# Reshaping a nanobody against ComG operon protein 7

The starting design was a 116-residue nanobody (VHH), modelled against a surface formed mainly by strands of ComG operon protein 7 from the Bacillus cereus group.

Target sequence: MKLIEQKFLLDELLNQSITDIKKDLQQKEKEGTFFFQYEKGEASGNYVFENDLILVALQCTLKQEAFYTVSFRYRKKDGKIVDWIEG

Starting nanobody: QVQLQESGGGLVQAGGSLRLSCVASGRTSGLNSMVWFRQAPGKERKFVAAIFNRITHYAESVKGRFTISRDNAKNTVHLQMNSLKPEDTAVYYCHSIDPRERAEYWGKGTQVTVSS

Modelled complex:
């Protein structure tokens, strides 16, 4: 798989997972974990509550094991991501 | 299964330093994060610091004073606590997850007491 295709697939996986993570977090009130399985790979991680923000640690992994990690703070009140740190 | 064990707590004067360690043992290959929480008597458990892969996060109240790090072996995470204040007095817990197993693990905690 070419690097360009891996990046495209990881970006697609990331976008799908962010949508699902936001939906999952709407009904959460304490720290926890998430795991989403998709056709092209998986998204996993955890979240902790910090006042009115949720700190989310996310890893996206393709079936061929290429991966991408990011942490972000999510404000549930208005649905906005207020920082974004890639690793 | 996974066991987490904290160490390094104790009694220290304000302005002092302590270094906490959390050692993971057992089936640790699925763990992808380590988080420190603390709980003062009569208070809710609160987030302190986290390391996910190489990304670190800190509660605002400890930023600049505490540093989380991971050893190369990946089985031990440290919390270096500098410029300690009486408000840092709490039981400190390490926490980790295995997302594929949908499992959360907690240590038993280590007491940190900061005297004025």
């Amino acid at each position: 798989m070419k690097l360009i295709e891996q990046k495209f697939l990881l970006d697609e996986l990331l976008n799908q997972s962010i949508t699902d993570i936001k939906k999952d977090l709407q009904q959460k009130e304490k720290e926890g974990t998430f795991f989403f399985q998709y056709e092209k790979g998986e998204a996993s991680g955890n979240y902790v509550f910090e006042n009115d923000l949720i700190l989310v640690a996310l890893q996206c992994t393709l079936k061929q094991e290429a991966f991408y990690t990011v942490s972000f703070r999510y404000r549930k009140k208005d649905g906005k991501i207020v920082d974004w740190i890639e690793g | 299964q996974v066991q987490l064990q904290e160490s390094g707590g104790g009694l220290v004067q304000a302005g002092g330093s302590l270094r906490l360690s959390c050692v993971a043992s057992g089936r640790t290959s699925g763990l992808n994060s380590m988080v420190w929480f603390r709980q003062a008597p009569g208070k809710e458990r609160k987030f302190v610091a986290a390391i996910f892969n190489r990304i670190t996060h800190y509660a605002e109240s400890v930023k600049g004073r505490f540093t989380i790090s991971r050893d190369n072996a990946k089985n031990t995470v440290h919390l270096q606590m500098n410029s300690l204040k009486p408000e840092d007095t709490a039981v400190y817990y390490c926490h980790s997850i295995d997302p594929r197993e949908r499992a959360e693990y907690w240590g038993k905690g280590t007491q940190v007491t900061v005297s004025s």

Numbering is sequential along each chain, with no antibody scheme, and residues belong to the nanobody unless marked as the target's. All structures were predicted, and all binding outcomes were computed from them rather than measured.

In CDR1, S33 hydrogen-bonded to target N46. CDR2 covered a patch including target L55, A57, T69 and S71, while CDR3 placed R100 in a salt bridge with target E42. The framework also took part: F37 and F47 rested against target V48, and R45 paired with target E31.

Each mutant was built from and compared with the template, the best design so far, and its changes were kept only if predicted binding improved.

## 1. Y58F

Y58 in CDR2 only grazed target E50 and R73. Removing its hydroxyl with Y58F left predicted binding about the same. Phenylalanine made equally marginal contact, suggesting that the hydroxyl contributed little.

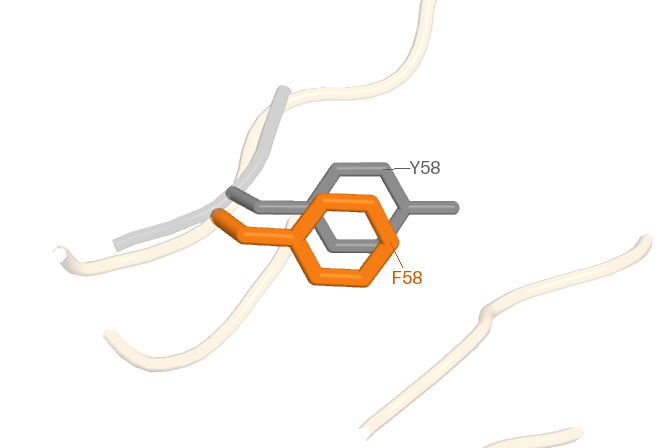
Y58F is shown with the old side chain gray and the new one orange; target residues, blue in close-ups, are too distant to appear here. Throughout, dashed lines are the polar contacts of just the one model drawn; a bond that most other predictions lack is treated as absent in the text.

## 2. F52W

F52 in CDR2 lay against target A57, L58 and T69, and F52W enlarged its ring. The change was expected neither to help nor to hurt. Tryptophan kept those neighbours and reached target Q59, so the site apparently had room for a larger aromatic group without rewarding it.

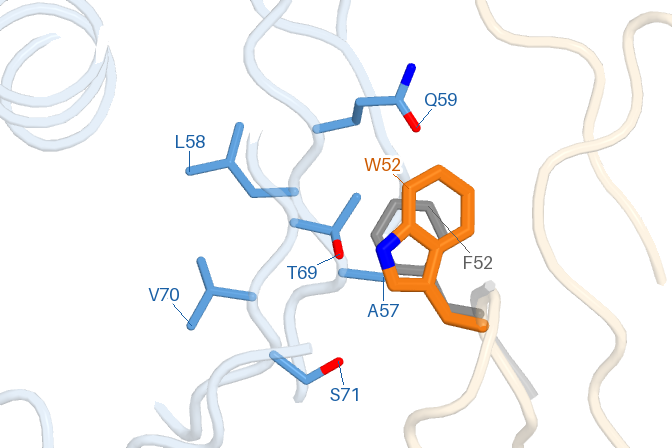
F52W is shown among target A57, L58, Q59, T69, V70 and S71.

## 3. N32T

N32T changed a CDR1 asparagine that brushed target S44 and G45. Predicted binding was stronger, and this mutant became the template. Threonine made only faint contact with target N46, but V35 now settled against target V48. The branched side chain may have helped indirectly, by adjusting the shape of CDR1.

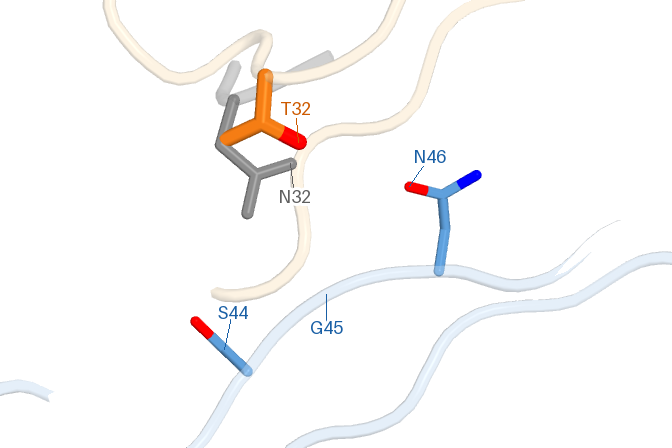
N32T is shown beside target S44, G45 and N46.

## 4. E104P

E104 in CDR3 skimmed target E31, G32 and T33 before proline replaced it. The change was predicted to weaken binding. P104 had no lasting target contact, and F52 shifted from target L58 and T69 toward target L55 and S71. Proline restricts the backbone and lacks an amide hydrogen, which may have disturbed the base of CDR3.

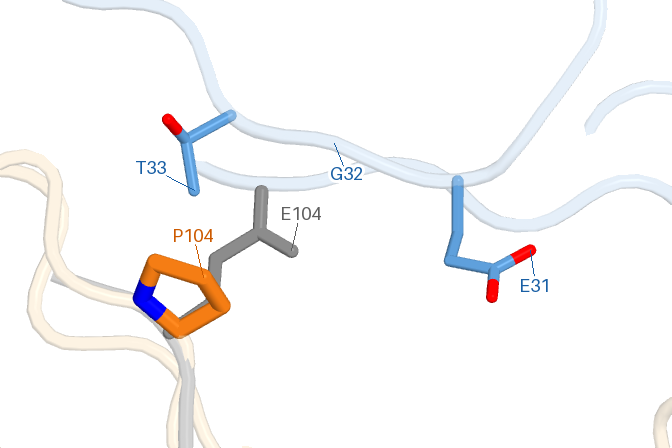
E104P is shown near target E31, G32 and T33.

## 5. S33N

S33N placed an amide where serine had hydrogen-bonded to target N46. By the model, this mutant was more likely to bind, and it became the template.

Asparagine bonded to the same partner, perhaps with better reach or geometry. Meanwhile, F52 traded target L58 and T69 for target L55, and I55 lost its packing against target S71, so the benefit may also have involved a different seating of CDR2.

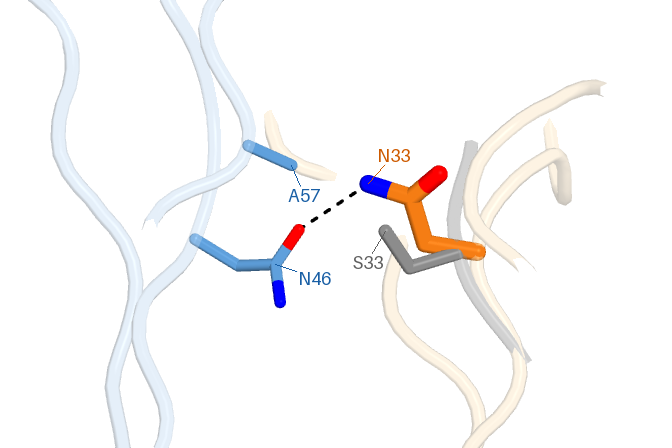
S33N is shown with target N46 and A57.

## 6. F52L

F52 now rested on target L55 and A57, and F52L exchanged its ring for a smaller aliphatic group. Predicted binding was weaker. Leucine reached the same residues and N53 gained contact with target T69, but H57 lost its hydrogen bond to target S71. A broad ring probably filled this space better and supported the neighbouring interactions.

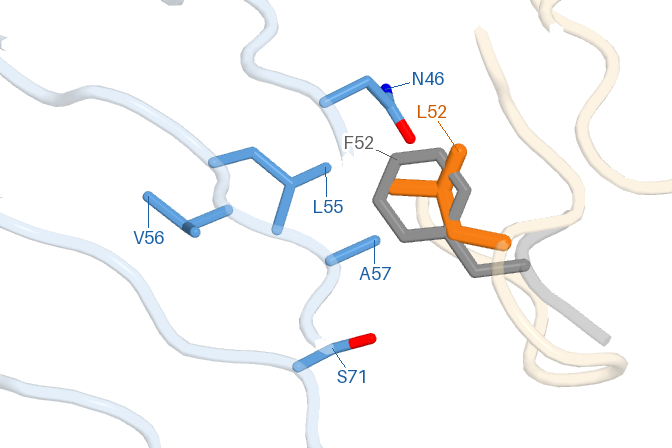
F52L is shown among target N46, L55, V56, A57 and S71.

## 7. Y58R

In this template, Y58 had a backbone hydrogen bond with target R73. Introducing a positive charge through Y58R made no appreciable difference to predicted binding. Arginine had only glancing contact with target E50 and R73, suggesting that neither the earlier bond nor the ring was important.

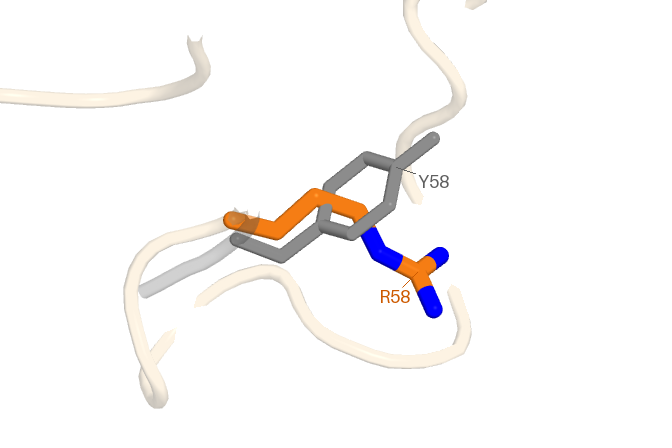
Y58R is shown with no target residue near enough to draw.

## 8. N53Q

N53 in CDR2 lightly touched target T69 and G87, and N53Q lengthened it by a methylene group. The model made this mutant far less likely to bind. Yet glutamine hydrogen-bonded to target Q59 and pressed against target T69. These contacts did not explain the loss, though fitting the longer chain may have strained the loop.

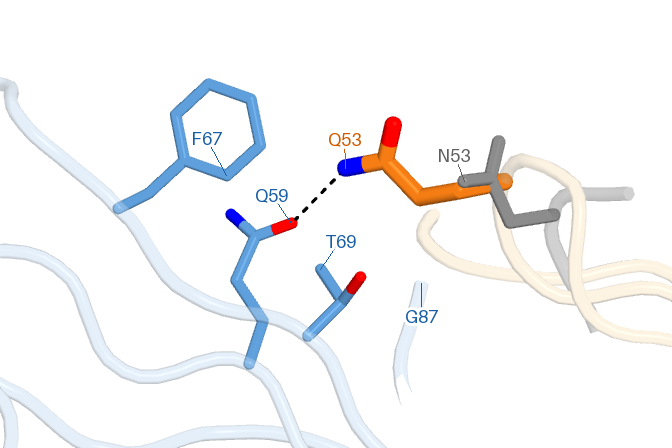
N53Q is shown with target Q59, F67, T69 and G87.

## 9. F52A and I55V

F52A and I55V together trimmed CDR2, where F52 contacted target L55 and A57, and I55 contacted target I85 and G87. Predicted binding was much weaker. The mutant could not be placed reliably on the target. Loss of hydrophobic bulk was a plausible cause, but the effects of the two changes could not be separated.

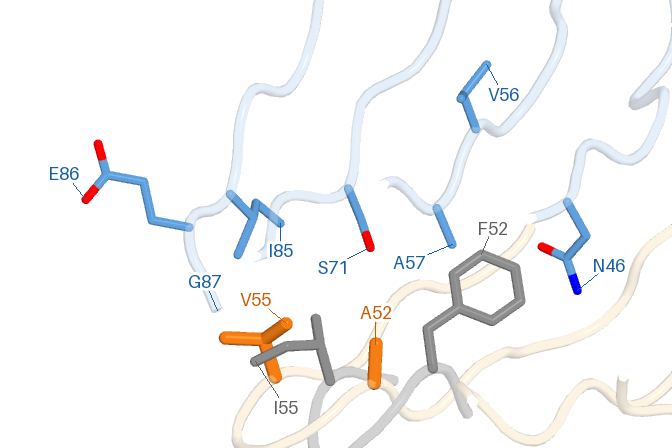
F52A and I55V are shown with target N46, V56, A57, S71, I85, E86 and G87.

## 10. A59R and R102L

A59R enlarged a CDR2 residue at the fringe of target E50, while R102L removed a charge from a CDR3 residue lying against target F35. The pair was expected to hurt badly. No dependable binding arrangement emerged, leaving the cause uncertain. Crowding at position 59 or loss of the arginine's contact with the aromatic ring could have contributed.

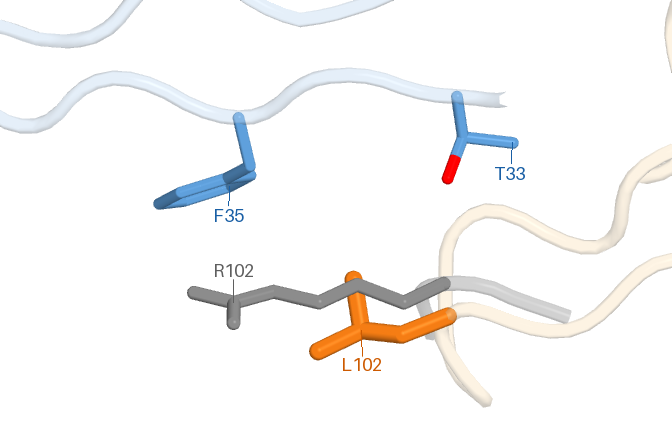
R102L is shown near target T33 and F35, with the mutant laid onto the template's pose.

## 11. L31I

L31 in CDR1 had no consistent target contact, and L31I simply moved its branch point. The change was predicted to strengthen binding and was carried into the template. Isoleucine had no persistent partner either, so contacts offered no explanation. Branching nearer the backbone may have favored a useful loop shape.

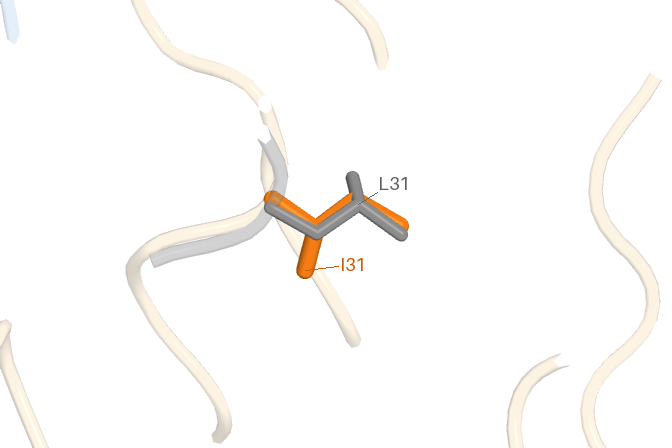
L31I is shown with no target residue within drawing range.

## 12. Y58D and I97V

Y58D replaced the tyrosine that had a backbone hydrogen bond with target R73, and I97V shortened a CDR3 residue resting on target N46. Together they gave stronger predicted binding, and both entered the template.

D58 only brushed target E50 and R73, whereas V97 fitted against target T33 and N46. R100 gained packing against target F35, although E104 now lay near the similarly charged target E31. The smaller valine may have let CDR3 settle better, or aspartate may have suited target R73 electrostatically. Neither change was tested alone.

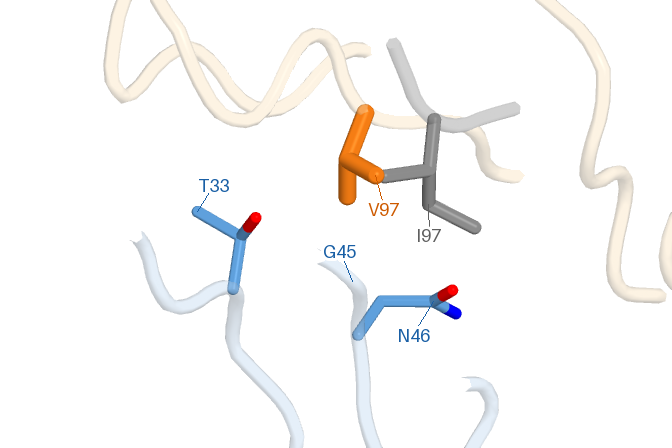
I97V is shown with target T33, G45 and N46.

## 13. R100N

R100 lay along target F35 and formed a salt bridge with target E42. Making it short and neutral with R100N was predicted to weaken binding. Asparagine only skirted target E42, S44 and Q59, and new contact between E104 and target T33 did not compensate. Arginine's reach and charge probably both mattered.

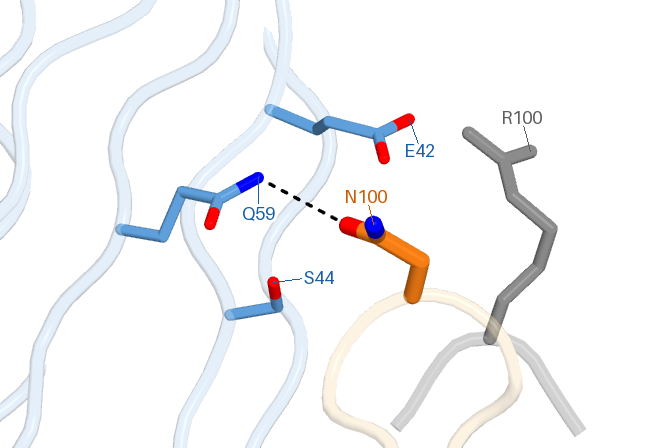
R100N is shown near target E42, S44 and Q59, with the old binder laid onto the new pose.

## 14. E104D

E104D shortened the acidic side chain that sat close to target E31. Predicted binding was essentially unchanged. Aspartate remained near the same negative charge, so any repulsion presumably persisted.

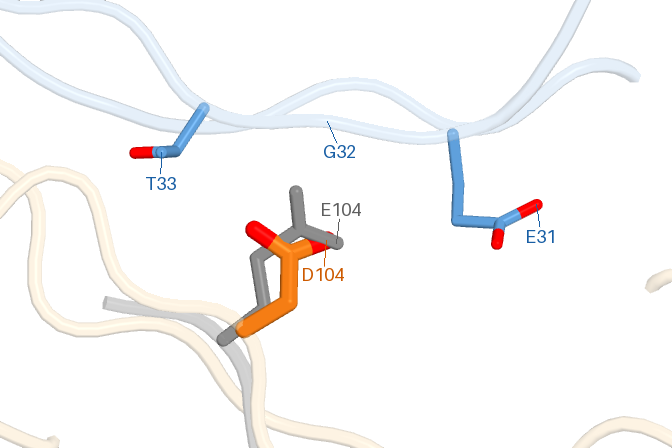
E104D is shown beside target E31, G32 and T33.

## 15. V35N

V35 in CDR1 made hydrophobic contact with target V48, and V35N put a polar amide there. This was expected to hurt severely. Asparagine scarcely engaged target N46 and V48. F52 also moved from target L55 and S71 to target L58, while I55 picked up target V70 and S71. The amide was probably a poor match for a nonpolar spot that helped seat the nanobody.

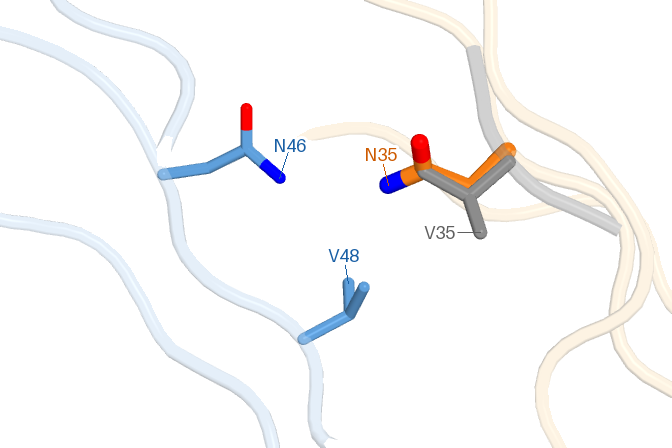
V35N is shown with target N46 and V48.

## 16. V35Y

V35Y replaced the same valine, next to target V48, with a large aromatic residue. Predicted binding fell sharply. Tyrosine contacted target N46 and V48 and hydrogen-bonded to the former, and H57 gained a hydrogen bond to target R73, but F37 lost its packing against target E31. The ring was likely too bulky for a space suited to valine.

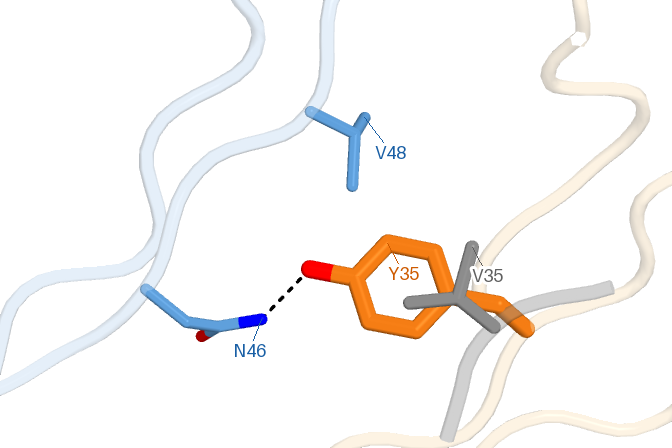
V35Y is shown against target N46 and V48.

## 17. F52Y

F52 lay against target L55, A57 and S71, and F52Y added a hydroxyl to its ring. By the model, the mutant was much less likely to bind. Tyrosine kept that packing and hydrogen-bonded to target N46, while N33 lost its own bond to that residue. The hydroxyl appeared to displace a more useful interaction, which could explain why it fared worse than the larger tryptophan had in an earlier template.

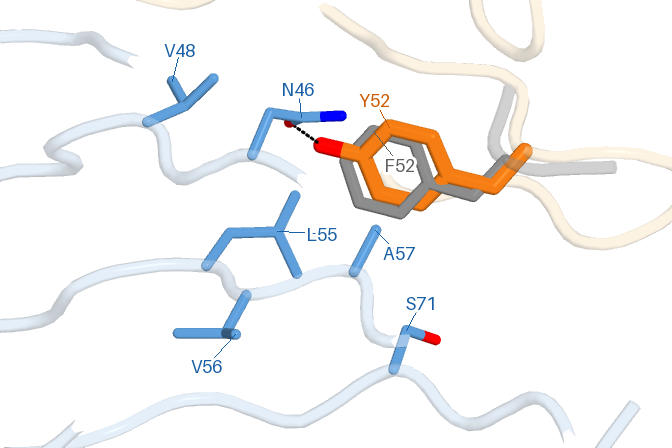
F52Y is shown among target N46, V48, L55, V56, A57 and S71.

## The resulting design and what the target favors

The best design was mutant 12, carrying L31I, N32T, S33N, Y58D and I97V. Its predicted binding was far stronger than that of the starting design, and its interface was modelled with confidence.

Final nanobody: QVQLQESGGGLVQAGGSLRLSCVASGRTSGITNMVWFRQAPGKERKFVAAIFNRITHDAESVKGRFTISRDNAKNTVHLQMNSLKPEDTAVYYCHSVDPRERAEYWGKGTQVTVSS

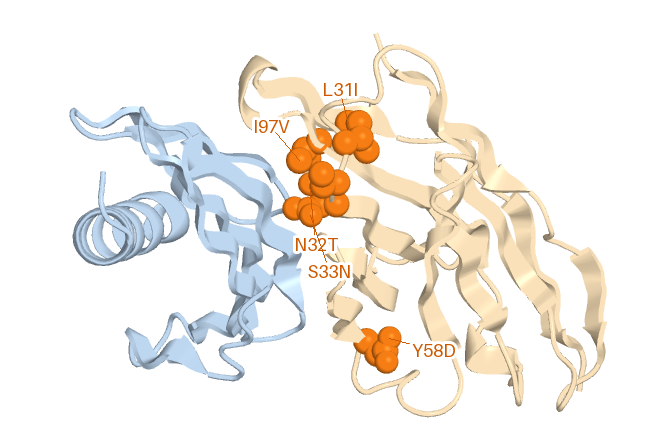
The final complex is shown with the target pale blue, the binder pale orange and the side chains that differ from the start as orange spheres.

The predictions favored hydrophobic cover over target V48, L55 and A57, with a compact, nonpolar valine at position 35 and an aromatic ring without a hydroxyl at position 52. Beside that patch, they favored N33 as the hydrogen-bond partner of target N46, and the long, positive R100 for target F35 and E42.

Other residues supported the modelled interface without being tested individually. F37 and F47 covered target V48, R45, H95 and W106 met target E31, H57 bonded to target S71, I55 reached target I85 and G87, and P99 lay over target S44 and G45.

Smaller adjustments were also favored: the beta-branched I31 and T32 in CDR1, and V97 in combination with D58. Position 58 otherwise tolerated quite different side chains, and position 104 accepted either acid.

The predictions argued against asparagine or tyrosine at 35, leucine or tyrosine at 52, a longer amide at 53, a short neutral residue at 100 and proline at 104, as well as the pairs F52A with I55V and A59R with R102L. An added hydrogen bond was a poor guide by itself, since N53Q, V35Y and F52Y each made one while greatly weakening predicted binding.